User: What surface does this minibinder cover? It has 80 residues, and its target is a mono/diheme cytochrome c family protein from Flavobacteriaceae.

Target: MRLYLIVLLIIEYFSFSQNPYSTRDSKNYLSAERTITDTTLTKSIKRGAIIYADFCVQCHMENGDGVRNTYPPLAKADFLLTNKQESIRAIKYGIKGKITVNGGIYNSTMPPLGLYDDEVADVMNYISNSWGNTSKLVTEKDVQLINN

Starting binder: MSDFFKKYSPMKLYQRLAAMDAEQAEALYDEILELSAGNPSLSLQYSKIVLAQLRDLHGGNPDFEPIIERVEAKIEELKQ

Computed backbone of the complex, before any changes:
């Protein structure tokens, strides 16, 4: 009788505790990880919007369309969306010379902006997820790895 | 929100610094520090802009080495 009660208590304990060890815990972990990543991206985009308004909007415009023949678009821009490392490098160090964006040729100078690597990541996340653009999170570490 | 950003946008600074000698660059940096003196974060931000642009435009020119070193030292001071 006493051993049977101990076994029953262990079974009820495991049944009550099964939530910590269940497949649901794995799902909750993956869901939480995705939620944290989405929140991180959303916060980065919000910070990046402020940086864009301060440093980028004079040339690339509020709508990201740039200026035809002068300043390339960022909205739906093939260069931005397919050349992420070069886009990061352009923000970090500036860019000179000819580039092609959506079939248009641009030969203007983009000056260095003096941004910290976390600020470069934030503005990259803003422009890469604005105006119909969609892209994955850029981290400060991703920016740190990009050299001139 | 700052009228400072409208007057000293990165593009406007770049165009000015590109046309300046080292003495003129010193005077521009003095002006930036004076106008941003009440805001250490703004002083730091614009010191970083000026440094990045001086290195791009005038890196390797010995006439500009003193202003580059001055701005580097100021950034380290402002980080404290």
């Amino acid at each position: 009788m006493r051993l049977y009660l101990i076994v029953l208590l262990i079974i009820e304990y495991f049944s009550f505790s099964q939530n910590p060890y269940s497949t649901r815990d794995s799902k909750n972990y993956l869901s939480a990880e995705r939620t944290i990543t989405d929140t991180t991206l959303t916060k980065s985009i919000k910070r990046g919007a402020i940086i864009y308004a301060d440093f980028c909007v004079q040339c690339h415009m509020e709508n990201g369309d740039g200026v035809r023949n002068t300043y390339p678009p960022l909205a739906k821009a093939d260069f931005l969306l397919t050349n992420k490392q070069e886009s990061i490098r352009a923000i970090k160090y500036g860019i000179k010379g000819k580039i092609t964006v959506n079939g248009g040729i641009y030969n203007s100078t983009m000056p260095p902006l003096g941004l910290y690597d976390d600020e470069v990541a934030d503005v990259m996340n803003y422009i890469s997820n604005s105006w119909g653009n969609t892209s994955k999170l850029v981290t400060e570490k991703d920016v740190q790895l990009i050299n001139n | 929100m700052s009228d400072f950003f409208k007057k000293y946008s990165p593009m406007k600074l770049y165009q000015r610094l590109a046309a300046m000698d080292a003495e003129q660059a010193e005077a521009l940096y003095d002006e930036i520090l004076e106008l941003s003196a009440g805001n250490p974060s703004l002083s730091l931000q614009y010191s970083k802009i000026v440094l990045a642009q001086l290195r791009d435009l005038h890196g390797g020119n010995p006439d500009f080495e003193p202003i580059i070193e001055r701005v580097e030292a100021k950034i380290e001071e402002l980080k404290q």

Reply: It covers a largely nonpolar target loop, from Thr109 to Tyr116, along with Phe55 on a nearby helix. The target's Asp54, Gln58, Lys96 and Glu119 add polar and charged groups to the site. All structures and outcomes here come from computation, with nothing measured at the bench.

User: The first round changes the binder's Ile49 to Val and Asp56 to Gly. What happens?

Reply: The pair underperforms the starting design in silico. Both positions lie in binder helix 4. Ile49 rests against target Phe55, which valine only grazes. Glycine gives up Asp56's salt bridge to target Lys96 and its contact with Pro112, and binder Tyr14 loses its hydrogen bond to that lysine too. Releasing Lys96 may be costly, but the changes are not tested separately.

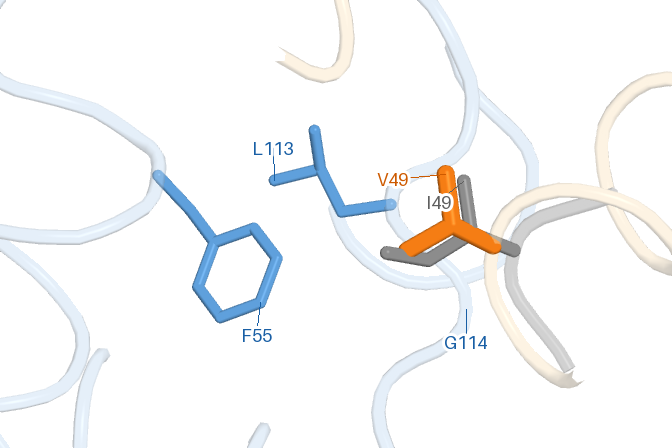
Ile49 to Val is shown near target Phe55, Leu113 and Gly114, with the old side chain gray, the new one orange and target residues blue. Each close-up shows one of several predicted models, with close polar atoms joined by dashes; the text follows the consensus of the predictions, so the two can differ.

User: What about Ala52 to Leu, in the same helix?

Reply: Predicted affinity falls. Alanine only brushes target Pro112 and Gly114. Leucine presses against Pro112, and binder Leu44 gains contact with target Tyr116, but Ile49 shifts from target Phe55 to Leu113. The binder also loses Lys48's salt bridge to Glu119 and Asp56's contact with Pro112. The extra bulk seems to unsettle the helix.

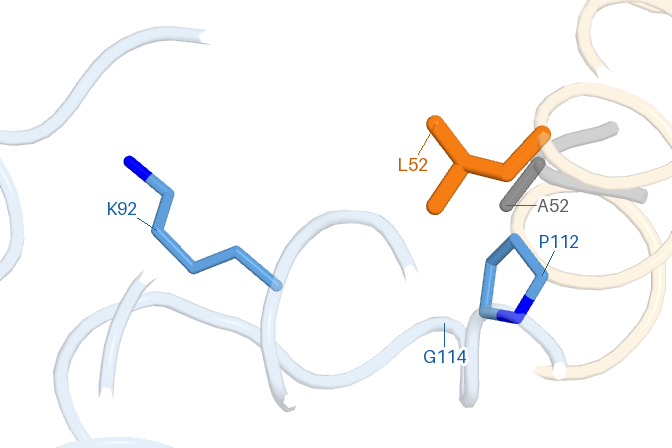
Ala52 to Leu appears beside target Lys92, Pro112 and Gly114.

User: And Lys48 to Leu?

Reply: The model sees about the same likelihood of binding, so the starting design remains the current lead. Like lysine, leucine at this helix 4 position lies against target Gly114 and Tyr116, but it cannot form the salt bridge to Glu119. That bridge appears dispensable here, or the nonpolar contact compensates.

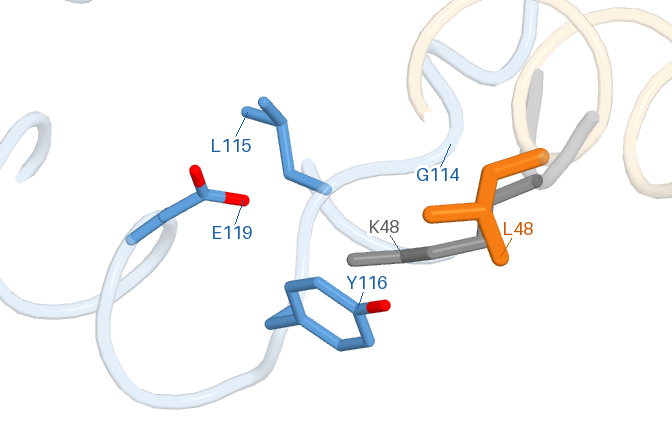
Lys48 to Leu is drawn with target Gly114, Leu115, Tyr116 and Glu119.

User: In binder helix 1, how does Phe5 to Asn fare?

Reply: Predicted affinity holds about level, and the change is not kept. The phenyl ring leans on target Asp54, whereas asparagine just skims Gln58, which binder Met1 now also contacts. A nonpolar ring beside a carboxylate probably contributes little.

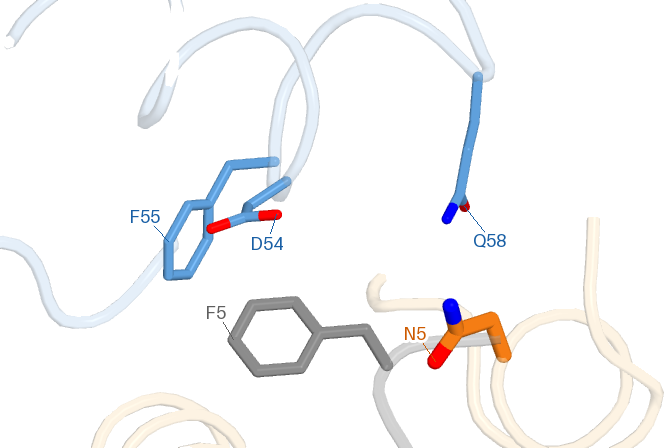
Phe5 to Asn is shown near target Asp54, Phe55 and Gln58.

User: What does Pro10 to Asp do?

Reply: It makes the design less likely to bind, by the model. Pro10, in binder helix 2, nestles against target Phe55 and Leu113. The variant cannot be placed reliably, so its contacts are unknown, but burying a charge against those hydrophobic side chains would plausibly be unfavorable.

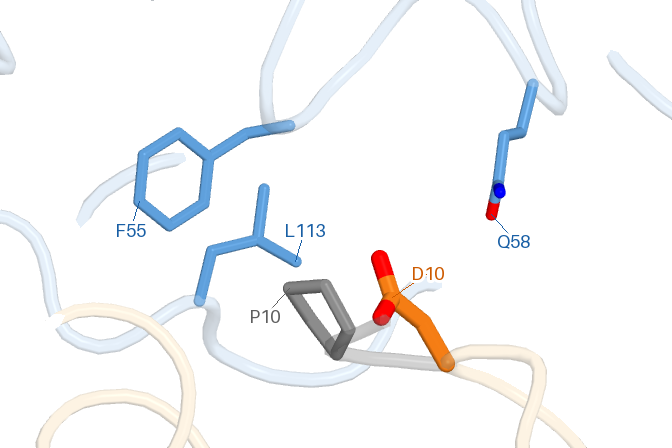
Pro10 to Asp appears with target Phe55, Gln58 and Leu113.

User: Suppose Phe5 to Leu comes with Ala52 to Ser.

Reply: That combination underperforms in silico. Leu5 loses the contact with target Asp54 and finds no stable replacement, while Ser52 grazes target Pro112 and Gly114 much as alanine does. Since losing the ring is tolerated with asparagine, these contacts do not readily explain the decline.

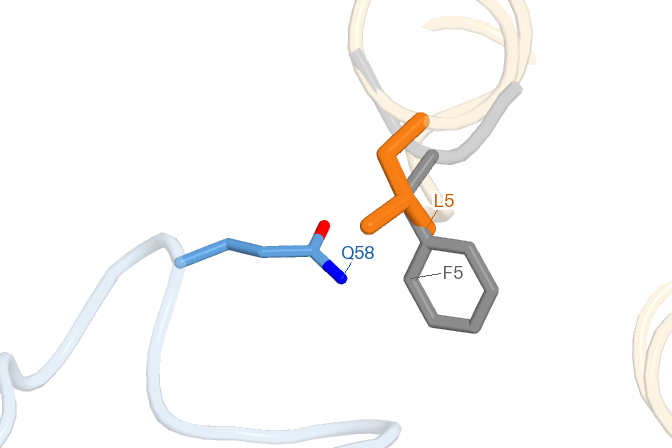
Phe5 to Leu is shown near target Gln58, with the old binder laid onto the new pose.

User: How about Ala52 to Ile with Asp56 to Leu?

Reply: Predicted affinity falls sharply, and no dependable bound arrangement emerges. Isoleucine puts a branched side chain where alanine sits close to target Pro112 and Gly114, and leucine removes the charge that pairs with target Lys96. Crowding, the missing charge or both could be responsible.

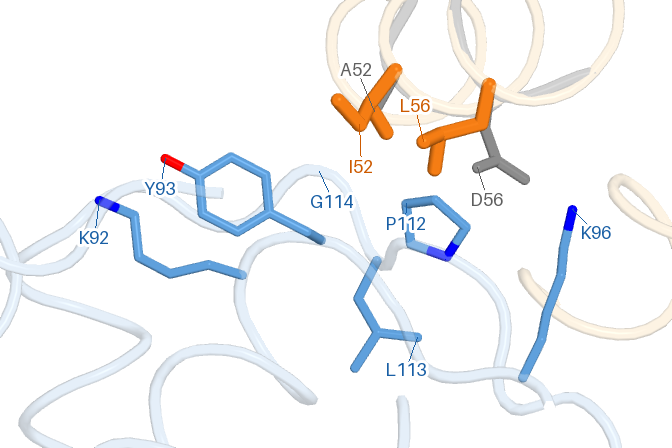
Ala52 to Ile and Asp56 to Leu are laid onto the earlier pose, near target Tyr93, Lys96, Pro112 and Gly114.

User: And Pro10 to Lys together with Asp56 to Ala?

Reply: By the model, this variant is less likely to bind, and its position on the target is uncertain. Lysine brings a charge to the spot where proline meets target Phe55 and Leu113, while alanine cannot pair with target Lys96. Either could hurt.

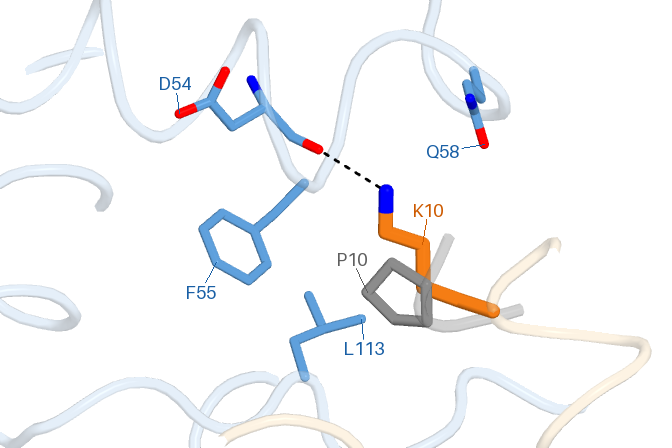
Pro10 to Lys is drawn beside target Asp54, Phe55, Gln58 and Leu113.

User: What comes of Ile49 to Tyr with Asp56 to Glu?

Reply: The design underperforms by a wide margin in silico, leaving no trustworthy complex to inspect. Tyrosine may be too large for isoleucine's place against target Phe55. Glutamate keeps the negative charge, but its extra length could spoil the fit with target Lys96 and Pro112. This round cannot separate those possibilities.

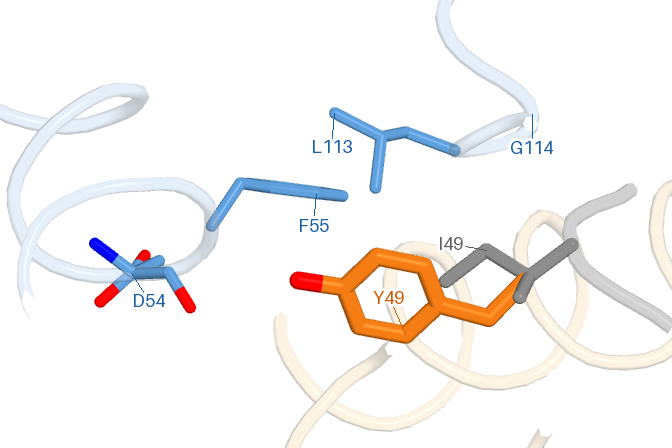
Ile49 to Tyr appears near target Asp54, Phe55, Leu113 and Gly114.

User: What happens with Phe5 to Lys?

Reply: Predicted affinity rises, and this becomes the current lead. Where phenylalanine merely rests against target Asp54, lysine forms a salt bridge with it. Neutral asparagine makes no real difference at this position, which suggests that the complementary charge is what helps helix 1.

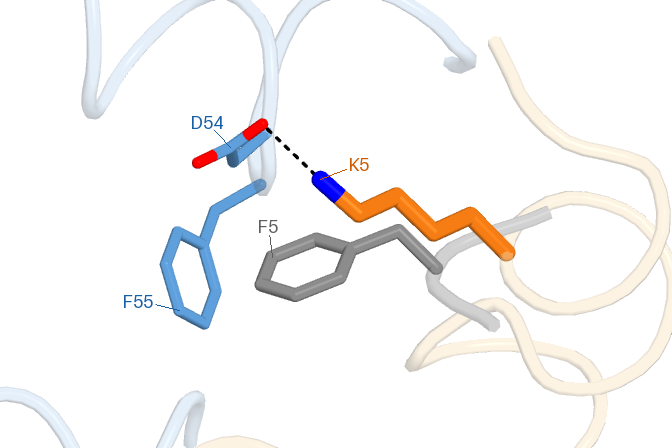
Phe5 to Lys is shown with target Asp54 and Phe55.

User: With Lys5 carried forward, what about Ala52 to Leu plus Gln53 to Asp?

Reply: Binding becomes far less likely, by the model, and the binder has no reliable placement. Gln53 in helix 4 hydrogen-bonds to the backbone of target Pro112. Aspartate is shorter and cannot donate that bond to a carbonyl. Leu52 already underperforms alone in the starting design, so aspartate's share of the loss is unclear.

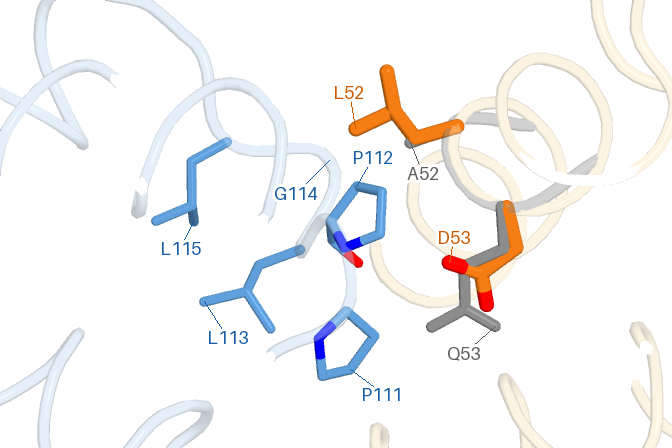
Ala52 to Leu and Gln53 to Asp are laid onto the earlier pose, beside target Pro111 through Leu115.

User: How does a round of Lys48 to Arg and Ile49 to Val turn out?

Reply: It outperforms the current lead in silico, and both changes are kept. Arg48 stays against target Tyr116 and trades lysine's salt bridge with Glu119 for a hydrogen bond to the Gly114 backbone. Val49 maintains contact with target Phe55. Elsewhere, binder Met1 and Lys5 settle against target Asp54, and Pro10 against Phe55.

Arginine's broad, hydrogen-donating tip may suit the loop backbone, though neither change can take the credit alone. Valine's presence here also hints that Gly56 is the greater liability in the first round.

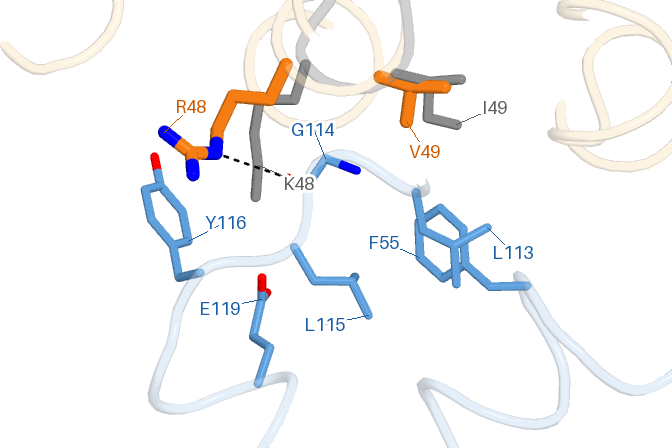
Lys48 to Arg and Ile49 to Val appear with target Phe55, Gly114, Tyr116 and Glu119.

User: From there, what does Gln45 to Tyr do?

Reply: It lowers predicted affinity. Both side chains reach target Phe55 from helix 4, but with tyrosine, binder Met1 and Lys5 lose their close fit against target Asp54, and Pro10 loses Phe55. The rigid ring may nudge that part of the binder away.

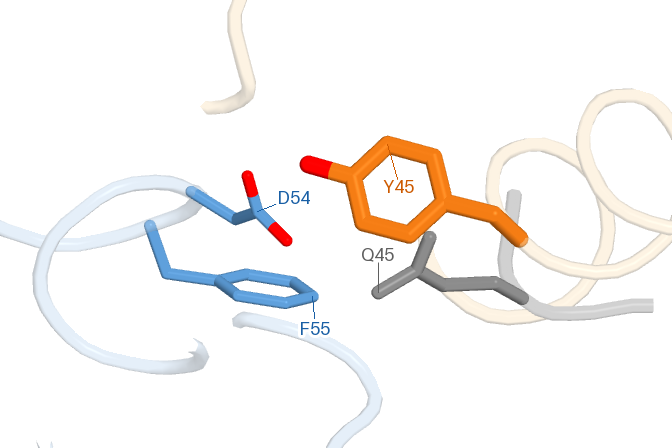
Gln45 to Tyr is drawn near target Asp54 and Phe55.

User: And Arg48 to Ile?

Reply: In silico, it underperforms heavily. Isoleucine touches target Gly114 but loses both the backbone hydrogen bond and the contact with Tyr116. Leucine, tolerated earlier in place of lysine, retains Tyr116, so reach and shape probably matter alongside hydrogen bonding.

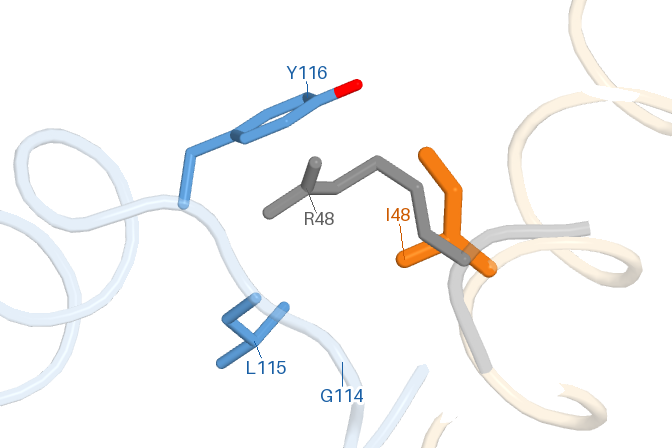
Arg48 to Ile is shown beside target Gly114, Leu115 and Tyr116.

User: What about Gln45 to Arg?

Reply: The design is more likely to bind, by the model, and becomes the current lead. Arginine preserves the contact with target Phe55 and adds a salt bridge to Glu119. Binder Arg48 gains a hydrogen bond to the backbone of target Leu115, while Ala52 and Gln53 close in on target Pro112. A flexible stem with a positive tip seems to serve both the aromatic ring and the acid.

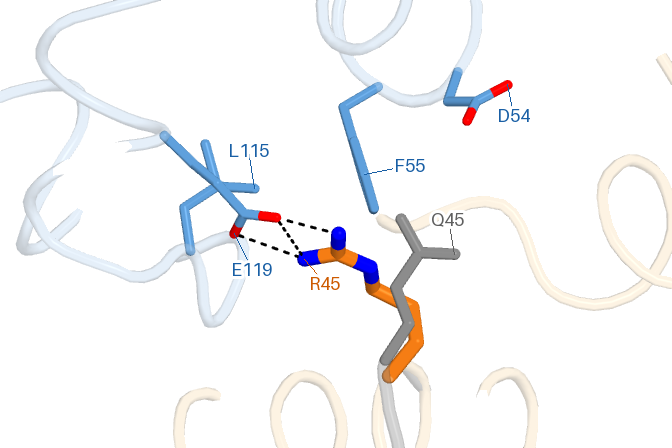
Gln45 to Arg appears with target Asp54, Phe55, Leu115 and Glu119.

User: How do Lys5 to Tyr and Pro10 to Ile fare together?

Reply: Predicted affinity drops steeply. Tyr5 still touches target Asp54 and makes a hydrogen bond involving backbone with Gln58, but the salt bridge is gone. Ile10 keeps target Phe55 and Leu113 and adds Pro111. Binder Ser9 loses its hydrogen bond to target Gln58, and Arg48 loosens against Gly114 while gaining a bridge to Glu119. The new contacts apparently fail to make up for lysine's charge, proline's compact rigidity or both.

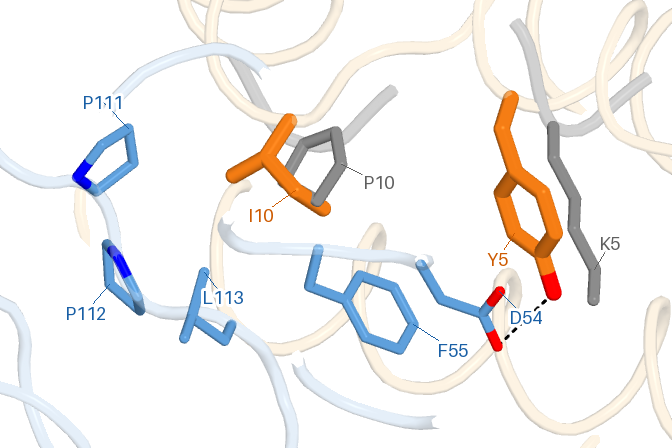
Lys5 to Tyr and Pro10 to Ile are drawn near target Asp54, Phe55, Pro111 and Leu113.

User: What is the effect of Leu44 to Tyr?

Reply: It performs about the same in silico, so the current lead stands. Leucine, in helix 4, only skims target Tyr116, whereas tyrosine hydrogen-bonds to it. Binder Tyr46 and Val49 gain contact with target Phe55, and Arg48 bridges to Glu119. However, Arg48's bond to target Leu115 disappears, and Ala52 and Gln53 ease off Pro112. The gains and losses may cancel.

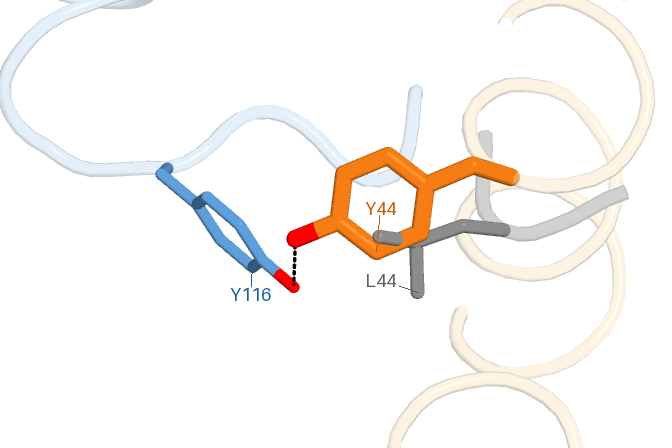
Leu44 to Tyr is shown beside target Tyr116.

User: Which design is best overall?

Reply: It combines Phe5 to Lys, Gln45 to Arg, Lys48 to Arg and Ile49 to Val. It far outperforms the starting design in silico, and its interface is predicted with confidence.

Final binder: MSDFKKKYSPMKLYQRLAAMDAEQAEALYDEILELSAGNPSLSLRYSRVVLAQLRDLHGGNPDFEPIIERVEAKIEELKQ

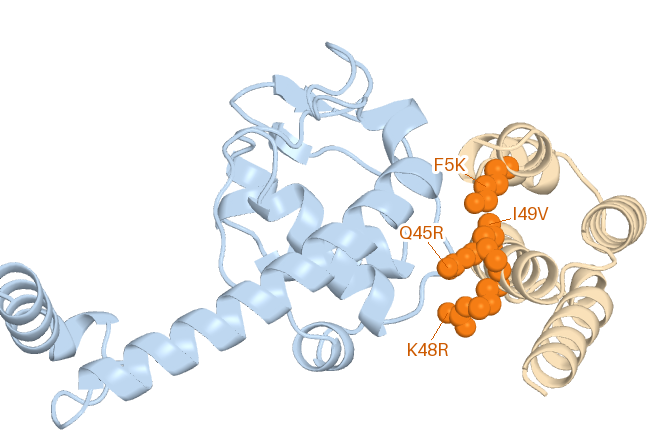
The whole final complex shows the target in pale blue and the binder in pale orange, with side chains that differ from the start as orange spheres.

User: So what does this target want from a binder?

Reply: The predictions favor a close nonpolar fit supported by complementary charges. Binder Pro10 covers target Phe55 and Leu113, Met11 meets Pro111, and Tyr14 lies across Thr109, Pro111 and Pro112 while hydrogen-bonding to Lys96. Met11 and Tyr14 are never varied, so their importance is inferred from structure alone.

The clearest modelled gains come from positive side chains facing the target's acids: Lys5 for Asp54 and Arg45 for Glu119. Along the target loop, the predictions favor long hydrogen-bond donors, with binder Arg48 reaching the Gly114 and Leu115 backbone while lying against Tyr116, and Gln53 reaching the Pro112 backbone. They also favor keeping Asp56 opposite target Lys96, although positions 53 and 56 change only alongside others.

Binder position 52 seems best left as alanine, and 49 as a modest hydrophobic residue such as valine or isoleucine. The predictions argue against a charge at 10, tyrosine at 45, isoleucine at 48 and extra bulk at 52, where a new local contact comes at the expense of others along the helix.